Client: The target is the gammaproteobacterial chaperone modulatory protein CbpM: MTEHYFKLSLTDICVAVRLPEAVFVELVQHDIVRPLGAEPAQWVFDTSMLAIAQRAARLHRDLELDWAAVAIVEKLIEQREQLQSENQLLRQQLDRFLDESRNF

The starting nanobody, numbered sequentially, is: QVQLQESGGGLVQAGGSLRLSCAASGSIFRPLIMGWYRQAPGKEREFVAGIVGRTLKNYADSVKGRFTISRDNDTVYLQMNSLKPEDTAVYYCAAAVQESPYNDKVNEYWGQGTQVTVSS

Predicted starting complex, target first:
């Protein structure tokens, strides 16, 4: 079940977000995006990587962050998103157990 | 909220043609990607064709030379020629959309599907 993904080649994702291939090589080199495939011609991206690439490119361009700094920022954003998702799930589970109108 | 509306499905004899269309509505921006998937009974959903931006087209090997994807703004089309019974499936329109200029989130949307039946 992959209802939230398109599969994109390097050419596809570059056209979709209007970024040069050199930017994507940097993104992969710095582990900012992690496509499947060993070689650029075989890389497979998904739509979550579109958003990451656009943001990473803006950070690099607009804030003049080098790619190493961009990678740190992108990792922190990913961690924050994972924690937010976990928090939401835990709250839903807790609400099921405490659904007697007793709030915390 | 983005909605995708497919049309053009139906019953056709083998060797015939159908043209599917799908209009995306409710989006501030034009979709970054539009495409078609299909699912036959008892099988997994599979990619059929996609269009990135306005002109970059991709096809599954099983439909190359028979199907043509095209796009006009927020509407995507799938011209299906030389149809075979194995093309029988529910065809789903899909789109990837950036919904806000203020964040980079790209959401994927699916239509409800349109039945294509190819009789022998």
């Amino acid at each position: 079940m992959t209802e939230h993904y398109f599969k994109l080649s390097l050419t596809d994702i570059c056209v979709a977000v209007r970024l040069p291939e050199a930017v994507f090589v940097e993104l992969v080199q710095h582990d900012i995006v992690r496509p499947l495939g060993a070689e650029p011609a075989q890389w497979v991206f998904d739509t979550s990587m579109l958003a990451i690439a656009q943001r990473a490119a803006r950070l690099h361009r607009d804030l003049e962050l080098d790619w190493a700094a961009v990678a740190i920022v992108e990792k922190l954003i990913e961690q924050r998103e994972q924690l937010q998702s976990e928090n939401q799930l835990l709250r839903q589970q807790l609400d099921r157990f405490l659904d007697e109108s007793r709030n915390f | 909220q983005v909605q995708l509306q497919e049309s053009g499905g139906g019953l056709v004899q083998a060797g015939g043609s159908l043209r599917l269309s799908c209009a995306a509505s409710g989006s501030i921006f034009r979709p970054l990607i539009m495409g078609w998937y299909r699912q036959a009974p008892g099988k997994e959903r599979e990619f059929v064709a996609g269009i990135v931006g306005r002109t970059l087209k991709n096809y599954a090997d099983s439909v190359k030379g028979r199907f043509t994807i095209s796009r006009d703004n927020d509407t995507v089309y799938l011209q299906m020629n030389s149809l075979k019974p194995e093309d029988t499936a529910v065809y789903y329109c899909a789109a990837a959309v950036q919904e806000s200029p203020y964040n980079d989130k790209v959401n994927e949307y699916w239509g409800q599907g349109t039945q294509v039946t190819v009789s022998s």

Where does it sit?

Consultant: On CbpM's loop around Phe6 and helical stretches spanning Thr11 to Ala16 and Thr47 to Arg58. All structures and binding outcomes here are computer predictions, not measurements.

Client: What about I33W with D104V? CDR1's Ile33 touches target Phe6 and Leu8; CDR3's Asp104 touches Ala51 and salt-bridges Arg58.

Consultant: Expect a far weaker binder, with no reliable placement. Tryptophan may crowd the site, and valine cannot pair with arginine.

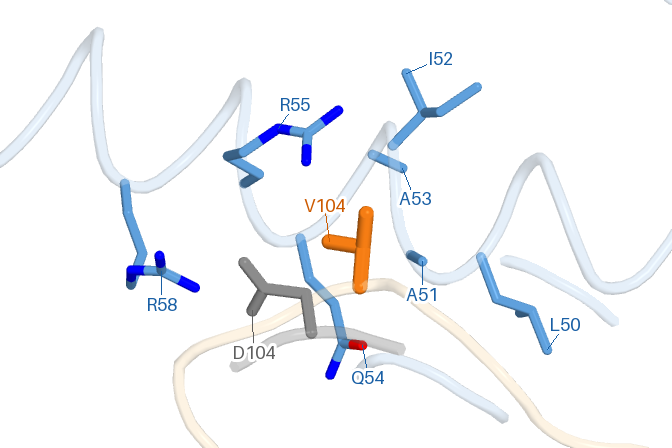
D104V overlaid on the earlier pose near target Ala51 and Arg58, with the old side chain gray, the new orange and the target blue. These views use one predicted model apiece and draw its polar contacts as dashes; the text follows the consensus of the predictions, so the two can differ.

Client: And A95G with E108V in CDR3? Ala95 grazes target Phe6; Glu108 contacts His4 and hydrogen-bonds to Thr47 and the Tyr5 and Phe6 backbone.

Consultant: This variant is expected to bind more weakly, and its position is uncertain. Valine's side chain cannot make those hydrogen bonds, though glycine's flexibility could also hurt.

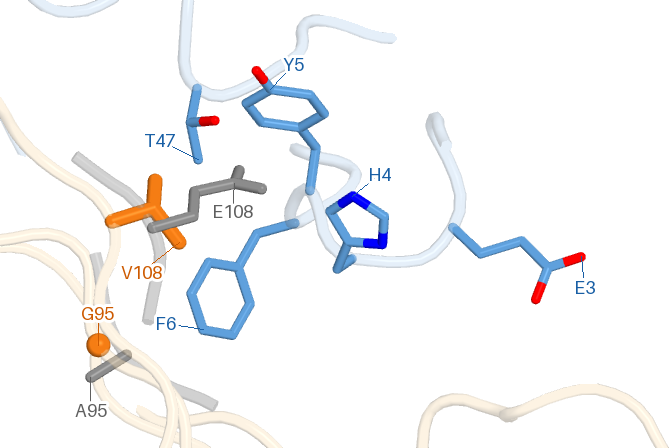
E108V and A95G near target Tyr5, Phe6 and Thr47.

Client: V52Y with L56N in CDR2? Both original residues touch target Asp12 and Val15; Val52 also meets Ala16, and Leu56 meets Thr11.

Consultant: A weaker binder is predicted, without a dependable pose. Added bulk or lost hydrophobic surface could be responsible.

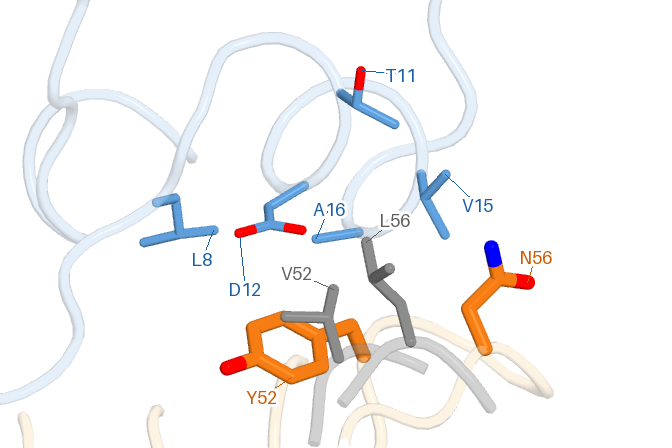
V52Y and L56N beside target Asp12 and Val15.

Client: N58L with V106L? CDR2's Asn58 hydrogen-bonds to target Asp12, and CDR3's Val106 rests against Leu50.

Consultant: Predicted binding falls sharply, and no clear pose emerges. Leu58 cannot keep that hydrogen bond, and Leu106 may fit poorly.

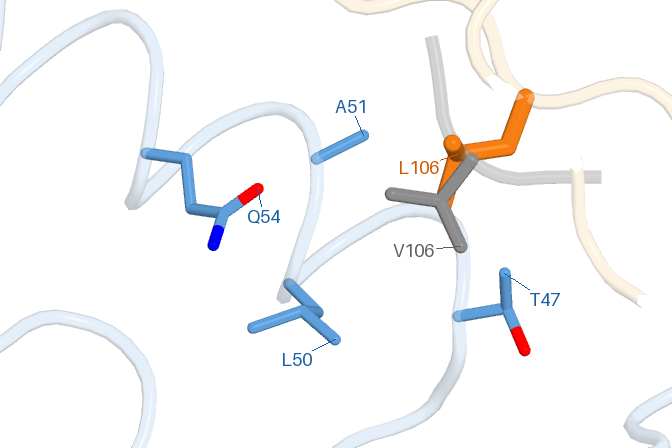
V106L near target Leu50 and Ala51.

Client: G35H with V106I? CDR1's Gly35 only brushes target Phe6, while Val106 has that Leu50 contact.

Consultant: This is expected to be a stronger binder and becomes the working design. His35 meets target Phe6, and Ile106 covers Leu50 and Ala51. Fuller packing from either may outweigh Glu108 losing its His4 contact and backbone hydrogen bonds.

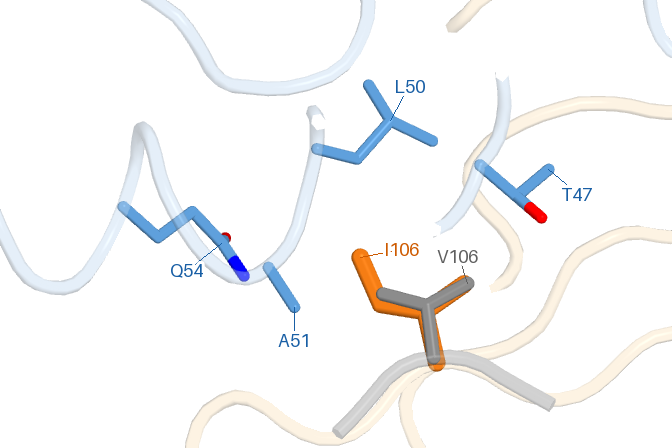
V106I beside target Leu50 and Ala51.

Client: L32Y with L56H? CDR1's Leu32 skims target Ala16 and Leu50; Leu56 lies against Thr11, Asp12 and Val15.

Consultant: The expectation is a much weaker binder, with no trustworthy pose. Either new ring might disturb the packing.

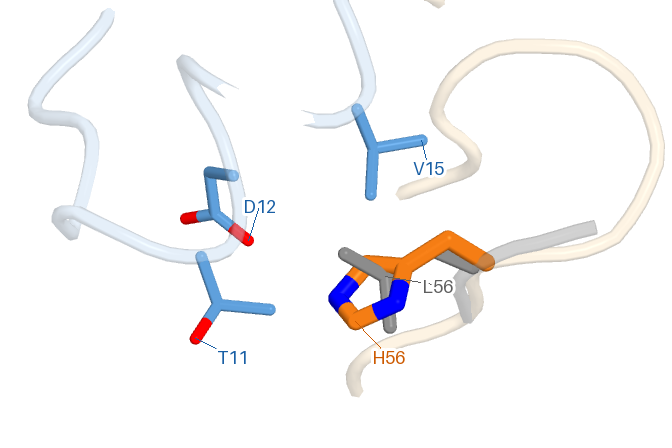
L56H overlaid on the earlier pose by target Thr11, Asp12 and Val15.

Client: E108D alone? Glu108 now touches target Phe6 and hydrogen-bonds to Thr47.

Consultant: It is expected to be a far weaker binder and cannot be placed with confidence. Aspartate keeps the charge but is one carbon shorter, so reach probably matters.

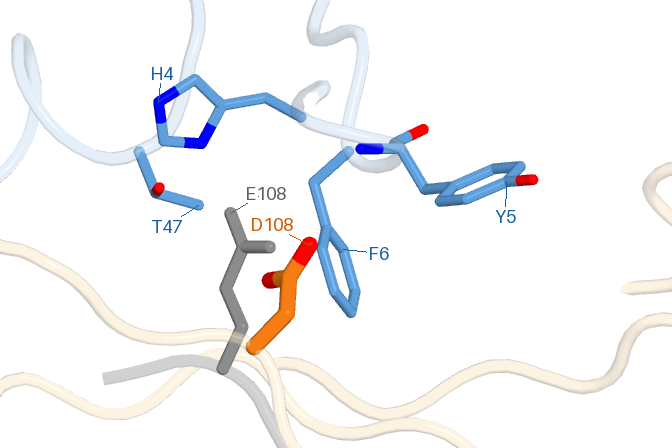
E108D overlaid on the earlier pose near target Phe6 and Thr47.

Client: P31I with G53N? CDR1's Pro31 has no consistent target contact, and CDR2's Gly53 grazes target Val15.

Consultant: Stronger binding is predicted, so both mutations join the working design. Asn53 hydrogen-bonds to the target backbone at Val15 and Ala16, although Asp104 leaves Ala51. Those bonds are a plausible cause, but Ile31, still without a lasting contact, could help by reshaping its loop.

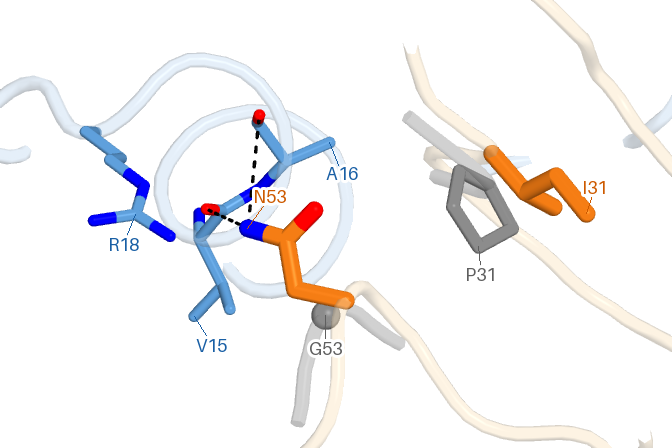
G53N and P31I, with target Val15, Ala16 and Arg18.

Client: D104Y? Asp104 now lies against target Gln54 and Arg55 and salt-bridges Arg58.

Consultant: Expected binding is about the same, so Asp104 stays. Tyrosine keeps target Gln54 and Arg55, adds Ala51 and hydrogen-bonds to Arg58. Meanwhile Asn53 gains packing against Ala16 and Ile106 loses Ala51. The new contacts may offset the lost salt bridge.

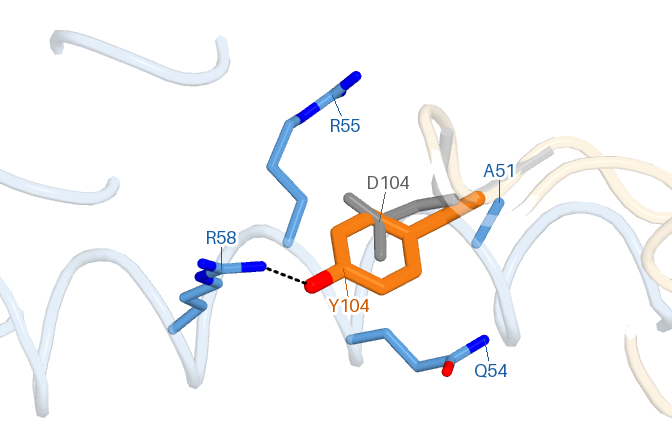
D104Y among target Ala51, Gln54, Arg55 and Arg58.

Client: L32Y by itself? Leu32 now contacts target Leu50.

Consultant: This variant is expected to be a stronger binder, and Tyr32 is carried forward. Its ring spans target Ala16, Leu50 and Gln54, probably bridging the two helical stretches, though Ile106 loses a Thr47 contact. That points to His56 in the earlier pairing's setback, although the background has changed.

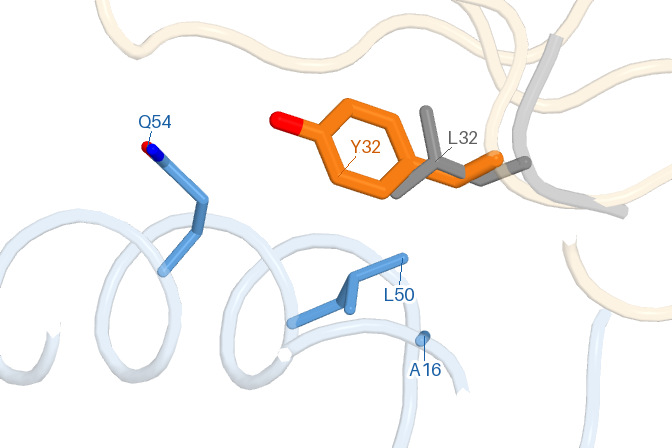
L32Y with target Ala16, Leu50 and Gln54.

Client: H35G with R54D? His35 touches target Phe6; the nanobody's Arg54, in CDR2, has no regular contact.

Consultant: Predicted binding hardly changes, and neither mutation is kept. Neither new residue holds a target contact. His35 may be dispensable, hinting that Ile106 drove their joint gain, but the second mutation clouds this.

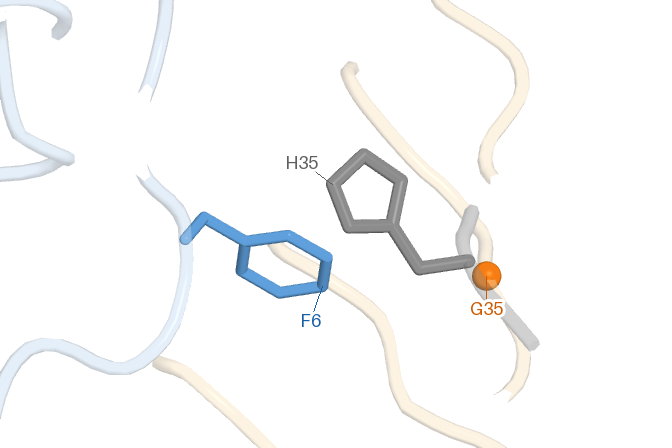
H35G beside target Phe6.

Client: L56E? Leu56 still covers target Thr11, Asp12 and Val15.

Consultant: Here a weaker binder is expected. Glutamate retains only Val15, likely because it offers less hydrophobic surface and is repelled by Asp12.

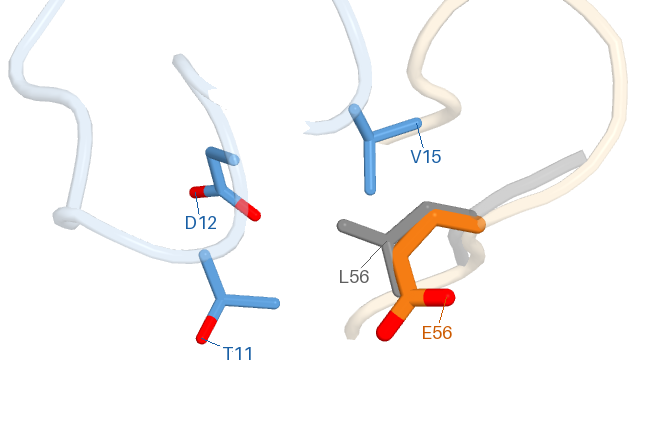
L56E near target Thr11, Asp12 and Val15.

Client: L56N with I106N? Leu56 has those same contacts, and Ile106 sits against target Leu50 and Ala51.

Consultant: The pair is expected to make a much weaker binder. Asn56 touches target Val15 and hydrogen-bonds to Asp12, Asn106 hydrogen-bonds to Gln54, and Tyr32 loses Leu50. The new bonds apparently cannot replace the hydrophobic packing.

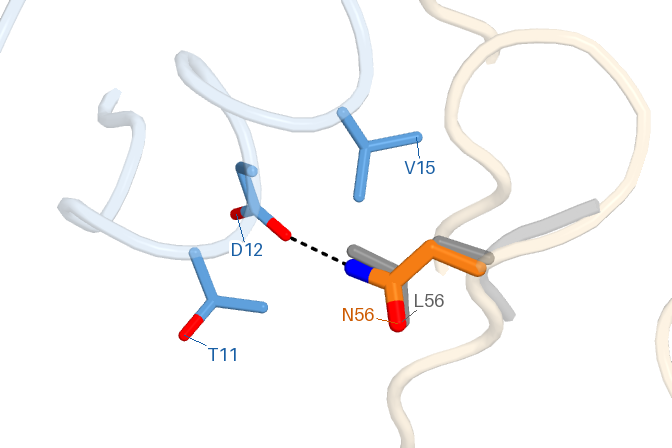
L56N by target Thr11, Asp12 and Val15.

Client: D104W? Asp104 currently touches target Arg55 and pairs with Arg58.

Consultant: Binding is predicted to weaken. Tryptophan leans on target Gln54 and Arg58, while Tyr32 gains a hydrogen bond to Gln54 and Asn53 one to Ala16's backbone. Unlike aspartate or tyrosine, it makes no polar bond to Arg58, which may explain the drop.

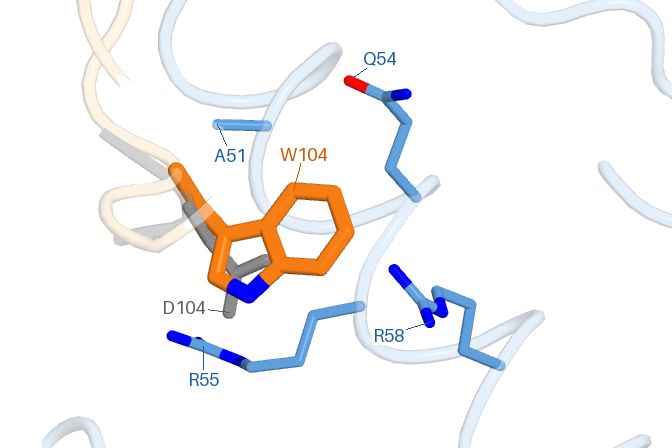
D104W near target Gln54, Arg55 and Arg58.

Client: V52L? Val52 nestles against target Asp12, Val15 and Ala16.

Consultant: A far weaker binder is expected. Leucine keeps only Asp12; Tyr32 loses target Ala16, and Leu56 loses Thr11 and Asp12, although Ile33 gains Leu50 and Asn53 packs against Val15. The longer side chain seems to pry open a snug fit.

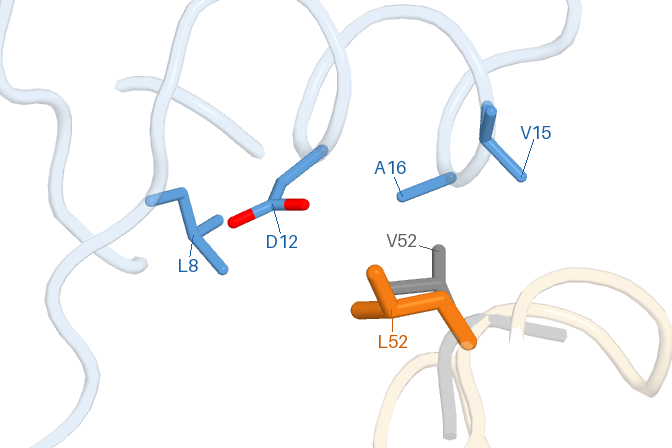
V52L beside target Asp12, Val15 and Ala16.

Client: A94N with A96E? Both CDR3 alanines touch target Phe6.

Consultant: Expect much weaker binding, with no credible pose. Larger, polar side chains probably suit that aromatic ring poorly, though either mutation could dominate.

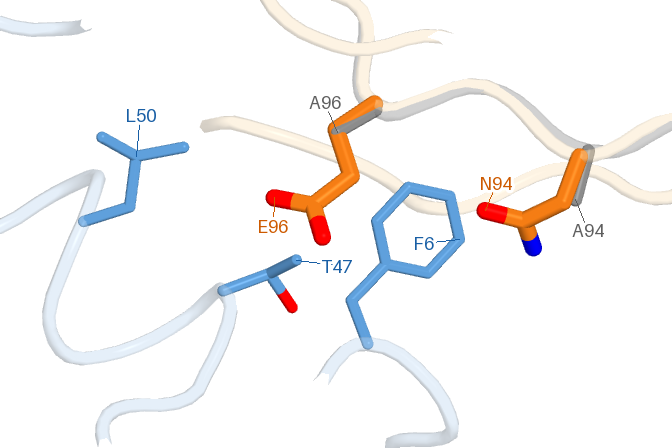
A96E and A94N overlaid on the earlier pose near target Phe6, Thr47 and Leu50.

Client: Which design is best overall?

Consultant: The working design, carrying P31I, L32Y, G35H, G53N and V106I. It has a confidently modelled interface and is expected to be a far stronger binder than the start. Its sequence is: QVQLQESGGGLVQAGGSLRLSCAASGSIFRIYIMHWYRQAPGKEREFVAGIVNRTLKNYADSVKGRFTISRDNDTVYLQMNSLKPEDTAVYYCAAAVQESPYNDKINEYWGQGTQVTVSS

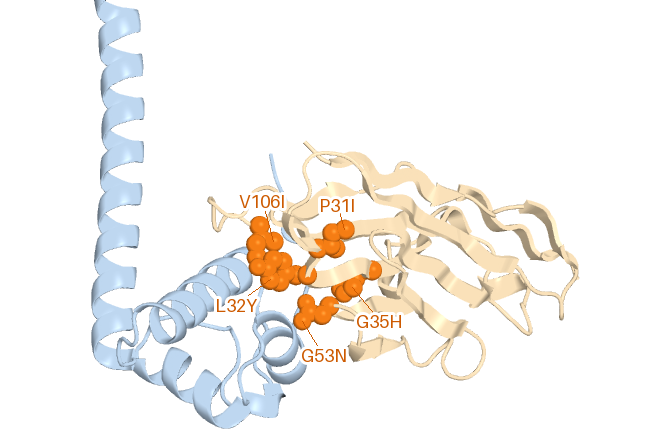
The final complex, with the target pale blue, the nanobody pale orange and side chains changed from the start as orange spheres.

Client: What does this target want from a binder?

Consultant: The predictions favor close hydrophobic packing edged with polar bonds. Target Phe6 is surrounded by the nanobody's Ile33, His35 and the small Ala94 and Ala96. Target Val15 suits compact Val52 and nonpolar Leu56, while target Leu50 suits aromatic Tyr32 and branched Ile106.

For polar anchors, they favor a full-length Glu108 reaching target Thr47 and Tyr5's backbone, and aspartate or tyrosine at 104 bonding to target Arg58. Asn53 bonds to target Val15's backbone and Asn58 to Asp12, though neither is tested alone.

Avoid enlarging Val52, shortening Glu108, making position 56 polar or putting tryptophan at 104. Paired mutations also caution against polar residues at 94, 96 and 106.